Interviewer: A tryptophan sits among helices and a lysine-bearing loop on our target, the enamine deaminase RidA from Alphaproteobacteria.

The target sequence is: MIEHLTFSDGPKRVGPFSHAVKSDTYLFVTGQMPTLENEPSKLVSNDIRDQTHQVIKNLSTVLKKSNVPWENIIFVRIYLVNFQDFDIVNKIYETYFSKDKLPARTCIGVTGLAVGASIEIDLIAKT

The starting minibinder, 83 residues long, is: DEILEALREIVGSDDFPQDLAEKLAEQVEENPDEFAKNRDFLTDTLIYPLKLPGFYDDDGKITPAAAERLIEKIEDFIEELEQ

A model of the two together, with the target as the first chain:
């Protein structure tokens, strides 16, 4: 069974995609930008530390609205425009997970992200 | 400051162990310069993660899993100070 989840509140969608898609026991969460809630074209700031915290908060909002616990994340993809941000992003990212429950992860450099963001993250969680 | 406010919120949680709360308060009093030096780290480890919606239940209380994670990070920090 495939369910396409869209929410009237939370991080705004600015294109042709769902907030998340549930397929059997897996939830696929659309990539989040470090935008402020209800302001899809406004980044929290230009600072990578602020952006990393904000993108994680936006993912958590979608997971909560999908009734999926944060602890159920199994795979994370991180996209960085400036890969020299890798160490800073890692130090922040790890604060959100227990050392013995780290999800699988891919982190890559990209040419650019929407709205001029420096970081985007998507994830898969188990329902 | 913001770090001390975050610590107060953790201490007030029903799932937060009182012995750990006492250790943290003791370390803050004995090592105030270390807390000041590590402000950015503690901000990223305590203050911002406590704003995550998924760490709270529908009643606004921190979930047991989130509390356990935060306790782990506090224990690691105290252990580093004791070295």
């Amino acid at each position: 069974m495939i369910e396409h989840l869209t929410f009237s509140d939370g991080p705004k969608r600015v294109g042709p995609f769902s907030h998340a898609v549930k397929s059997d026991t897996y939830l696929f969460v659309t990539g989040q930008m470090p935008t402020l809630e209800n302001e899809p074209s406004k980044l929290v700031s230009n600072d990578i530390r602020d952006q990393t915290h904000q993108v994680i908060k936006n993912l958590s909002t979608v997971l909560k609205k999908s009734n999926v616990p944060w602890e159920n994340i199994i795979f994370v993809r991180i996209y960085l425009v400036n890969f020299q941000d890798f160490d800073i992003v890692n130090k922040i990212y790890e604060t959100y997970f227990s050392k013995d429950k780290l999800p699988a992860r891919t982190c890559i450099g990209v040419t650019g992200l929407a709205v001029g963001a420096s970081i985007e993250i998507d994830l898969i969680a188990k329902t | 400051d913001e770090i001390l406010e975050a610590l107060r919120e953790i201490v007030g949680s029903d799932d937060f162990p009182q012995d750990l709360a006492e250790k943290l308060a003791e370390q803050v009093e004995e090592n105030p310069d270390e807390f000041a030096k590590n402000r950015d780290f503690l901000t990223d480890t305590l203050i911002y993660p406590l704003k995550l919606p998924g760490f709270y239940d529908d009643d606004g209380k921190i979930t047991p899993a989130a509390a356990e994670r935060l306790i782990e990070k506090i224990e690691d920090f105290i252990e580093e100070l004791e070295q």

How do they meet?

Designer: Every structure and binding effect here comes from computation, not measurement. The binder's third helix lies against target His53, the following loop reaches target Trp70, and the fourth helix runs along target residues Glu94 to Lys99.

Interviewer: With that binder as the parent sequence, what does Pro53Leu + Arg69Ile do?

Designer: It brings a large predicted loss. In the parent, the backbone of loop residue Pro53 hydrogen-bonds to target Lys64, while Arg69 forms a salt bridge with target Glu71 and rests on target Tyr96 and Phe97. The variant has no reliable placement. Isoleucine cannot supply arginine's charge, but either swap could be responsible.

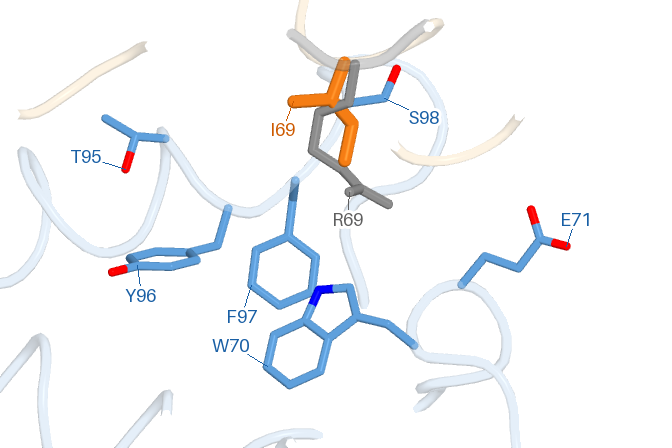
Arg69Ile near target Glu71, Tyr96 and Phe97, with the old side chain gray, the new one orange and target residues blue. Throughout, dashed lines are the polar contacts of just the one model drawn; the text follows the consensus of the predictions, so the two can differ.

Interviewer: And Tyr48Leu + Gly54Glu?

Designer: Another large predicted loss. Binder Tyr48 lies against target His53, and the Gly54 backbone hydrogen-bonds to target Ser60. The new contacts are uncertain. Losing the aromatic ring may weaken packing, or a long, charged glutamate may fit the loop poorly.

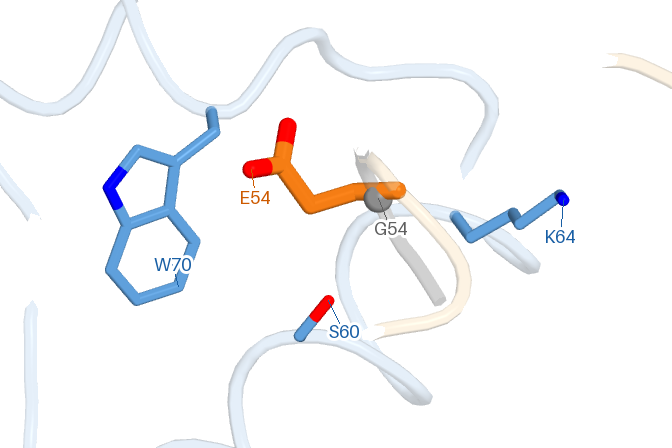
Gly54Glu beside target Ser60, Lys64 and Trp70.

Interviewer: What about Lys73Phe + Asp76Arg, in the fourth helix?

Designer: That gives a predicted loss. Binder Lys73 hydrogen-bonds to the target backbone at Glu94 and Phe97, and Asp76 pairs with target Lys99. No dependable pose emerges, plausibly because phenylalanine's ring cannot donate those bonds and arginine puts positive charge beside a lysine.

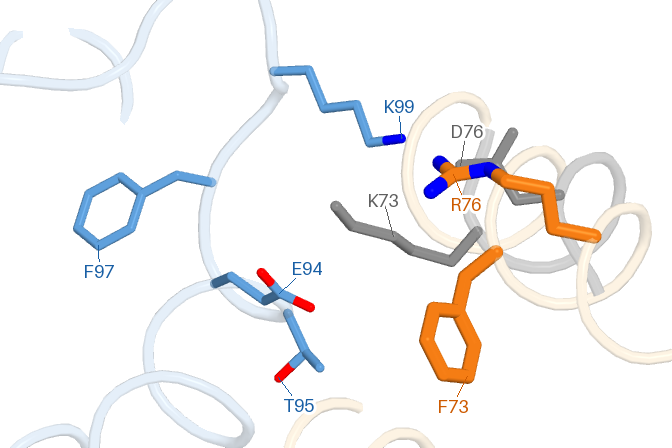
Lys73Phe + Asp76Arg near target Glu94, Phe97 and Lys99.

Interviewer: How does Glu72Pro fare?

Designer: The predicted loss is large. Binder Glu72 rests against target Ser98 and Lys99, hydrogen-bonding to the latter's backbone. Proline cannot make that side-chain bond and probably distorts the fourth helix, though the variant's position is unresolved.

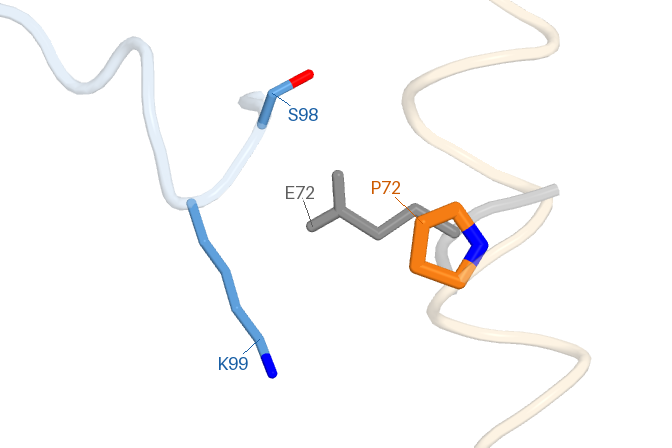
Glu72Pro beside target Ser98 and Lys99.

Interviewer: What happens with Asp44Glu?

Designer: A loss is predicted. From the third helix, Asp44 forms a salt bridge with target Arg49, hydrogen-bonds to target His53 and touches target Ile92. Glutamate keeps the charge, yet the binder no longer settles clearly, which suggests side-chain length matters here.

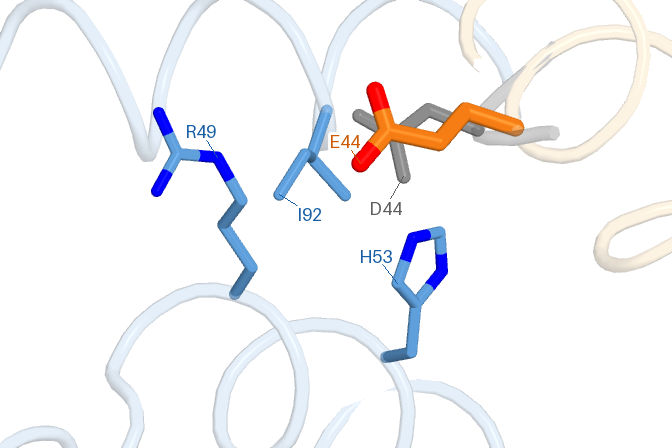
Asp44Glu near target Arg49, His53 and Ile92.

Interviewer: And Asp44Gln + Leu52Phe?

Designer: This variant shows a large predicted loss, with no trustworthy arrangement. Glutamine lengthens the side chain and removes the charge facing target Arg49. Binder Leu52 nestles among target Ile56, Lys57, Ser60, Trp70 and Tyr96, where phenylalanine may be too bulky. The effects cannot be separated.

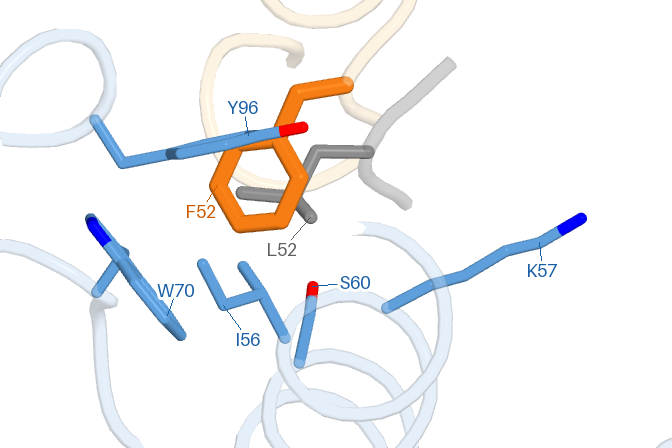
Leu52Phe among target Ile56, Lys57, Ser60, Trp70 and Tyr96.

Interviewer: What comes of Ala65Leu + Arg69Pro?

Designer: Again, a large predicted loss. Both original residues contact target Glu71, alanine by packing and arginine by charge. The new geometry is unclear, but leucine could crowd that spot, and proline forfeits the salt bridge and may kink the helix.

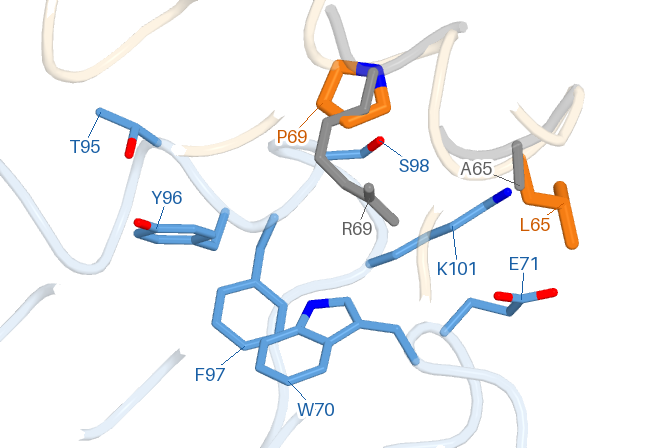
Ala65Leu + Arg69Pro near target Trp70, Glu71 and Tyr96.

Interviewer: How about Glu72Gln?

Designer: It comes out as a predicted loss. Binder Glu72 sits near the like charge of target Asp100, so neutralizing it might seem helpful, yet the variant cannot be placed reliably. Perhaps the carboxylate is the better partner for the backbone of target Lys99.

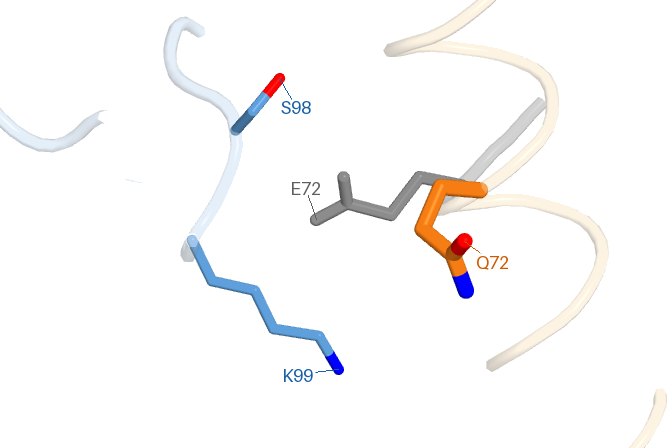
Glu72Gln beside target Ser98 and Lys99.

Interviewer: What does Gly54Ser do?

Designer: It yields a predicted gain and becomes the parent sequence. Serine keeps the backbone bond to target Ser60, adds hydrogen bonds to that residue's side chain and backbone, and touches target Trp70. Elsewhere, binder Asp40 pairs with target Arg49, binder Pro53 leans on target Lys64, and binder Phe55 meets target Tyr96. A small hydroxyl group seems to suit a space where glutamate may not fit.

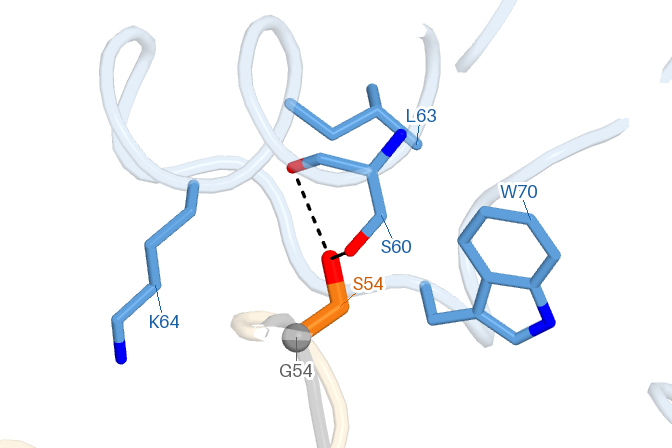
Gly54Ser beside target Ser60, Leu63, Lys64 and Trp70.

Interviewer: On that parent, what about Leu52Asn + Ile71Ala?

Designer: A gain is predicted, and both swaps carry forward. Asparagine stays against target Lys57 and Ser60 but gives up leucine's contacts with target Ile56, Trp70 and Tyr96. Binder position 71 makes no lasting target contact either way. Binder Ser54 now nestles against target Ser60 and binder Glu72 bonds to target Ser98, while the Asp40 salt bridge disappears. A polar residue may suit this loop, but neither swap can be credited alone.

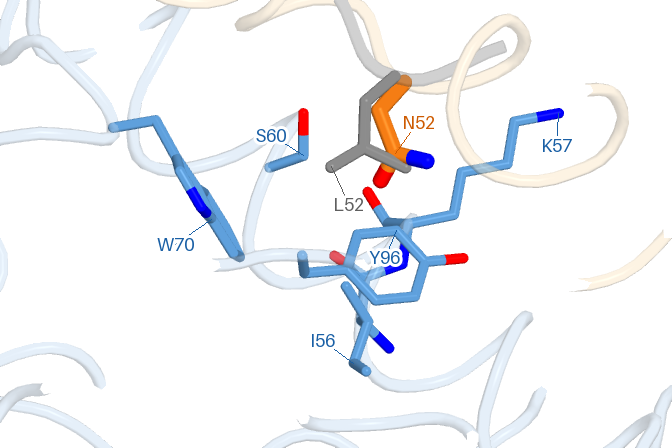
Leu52Asn among target Ile56, Lys57, Ser60, Trp70 and Tyr96.

Interviewer: And Gln18Asn + Lys51Glu?

Designer: The pair produces a predicted loss. Binder Lys51 only grazes target Lys57, whereas glutamate forms a salt bridge with it. Binder Thr45 also meets target Thr95, but Glu72 loses its bond to target Ser98. Position 18, in the second helix, stays off the target. An added salt bridge evidently guarantees nothing.

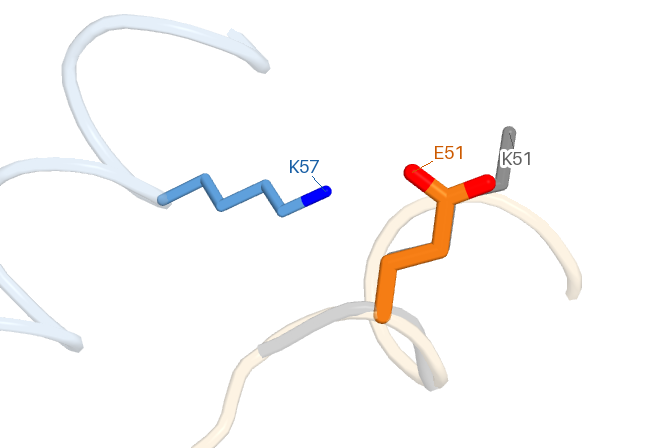
Lys51Glu beside target Lys57.

Interviewer: What is the effect of Leu4Ile?

Designer: A predicted loss, which the contacts don't explain. Neither side chain engages the target from the first helix. Isoleucine branches close to the backbone and may suit that helix less well.

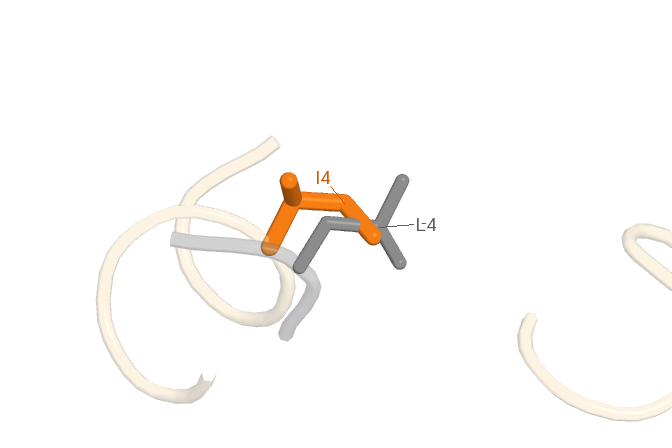
Leu4Ile, with no target residue near enough to draw.

Interviewer: And Val11Leu, in the same helix?

Designer: That too is a predicted loss. Neither residue holds a target contact, although the bond from binder Glu72 to target Ser98 goes. The larger side chain might shift the binder's own packing.

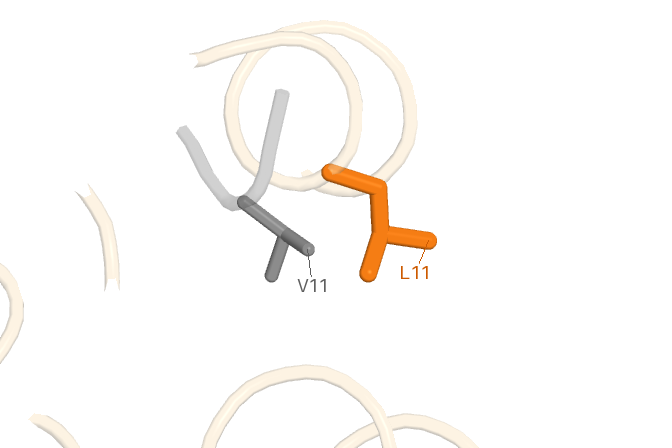
Val11Leu, with no target residue close enough to show.

Interviewer: What about Glu2Ala + Val11Leu?

Designer: The result remains a predicted loss against the parent sequence. Both positions are off the interface, and the same bond to target Ser98 disappears. Adding Glu2Ala does not rescue Val11Leu.

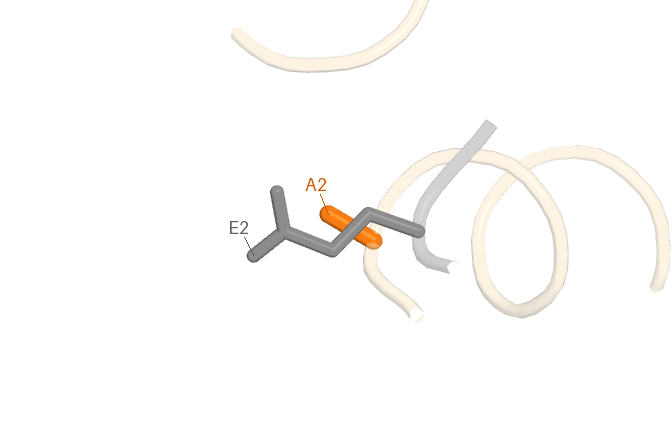
Glu2Ala, with no target residue in drawing range.

Interviewer: How does Lys51Glu + Ala67Gly turn out?

Designer: It suffers a large predicted loss. Glutamate again pairs with target Lys57, and binder position 67 has no steady partner on the target. Glycine may loosen the fourth helix, but both variants containing Lys51Glu lose, so that swap could share the blame.

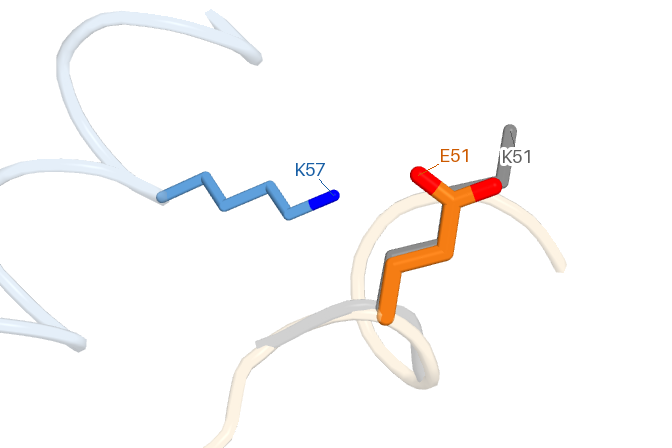
Lys51Glu next to target Lys57.

Interviewer: And Glu2Ala + Leu70Phe?

Designer: This earns a predicted gain and becomes the parent sequence. Contacts offer no explanation: neither position engages the target, binder Ser54 loses its packing against target Ser60, and the bond to target Ser98 lapses. Phenylalanine in the fourth helix might improve the binder's internal packing, but it is never tried alone.

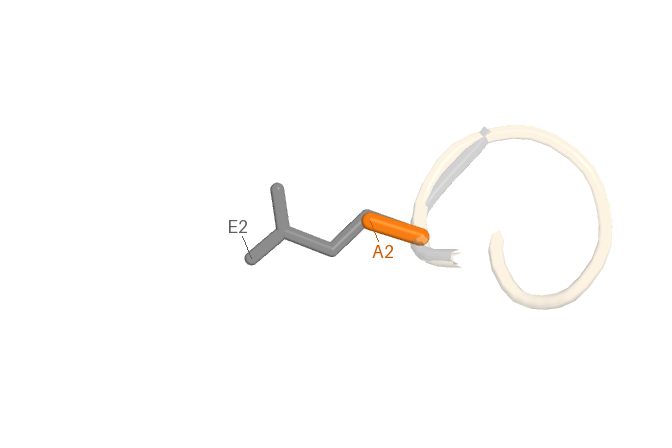
Glu2Ala, with no target residue near enough to appear.

Interviewer: What does Arg8Lys change?

Designer: Predicted binding is essentially unchanged, so the parent sequence stays. The swap preserves a positive charge in the first helix, with no sustained target contact before or after.

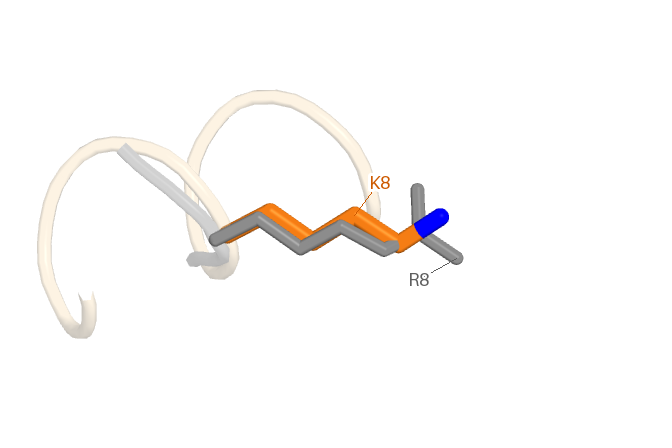
Arg8Lys, with no target residue close enough to draw.

Interviewer: Which design comes out best overall?

Designer: The one carrying Glu2Ala + Leu52Asn + Gly54Ser + Leu70Phe + Ile71Ala, a large predicted gain over the start, with a confidently modelled interface.

Its sequence is: DAILEALREIVGSDDFPQDLAEKLAEQVEENPDEFAKNRDFLTDTLIYPLKNPSFYDDDGKITPAAAERFAEKIEDFIEELEQ

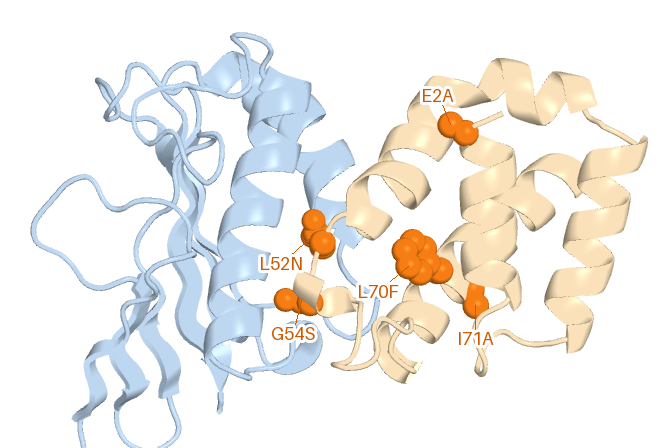
The final complex, with the target pale blue, the binder pale orange and side chains that differ from the start as orange spheres.

Interviewer: So what does this target want from a binder?

Designer: In the third helix, the predictions favor a short acid, Asp44, facing target Arg49 and His53. Binder Tyr48 and Pro49 supply packing against target His53 and Tyr96.

In the loop, they favor a small hydroxyl at Ser54, beside target Ser60 and Trp70, the only gain traced to a single swap. Binder Asn52 is accommodated, finally resting on target Ser60 and Tyr96. The aromatic binder Phe55 covers target Trp70 and Tyr96, and binder Asp58 pairs with target Lys64.

In the fourth helix, they favor keeping the long, charged Arg69, Glu72 and Lys73, which hydrogen-bond to the target backbone from Glu94 to Lys99, and the acidic Asp76 opposite target Lys99.

They disfavor proline in that helix, a longer side chain at binder position 44 and neutralizing binder Glu72. Paired swaps also warn, less certainly, against bulk at binder positions 52 and 54, glutamate at 51 and glycine at 67. Away from the interface, even modest hydrophobic swaps can cost predicted binding, so the binder's own fold deserves care too.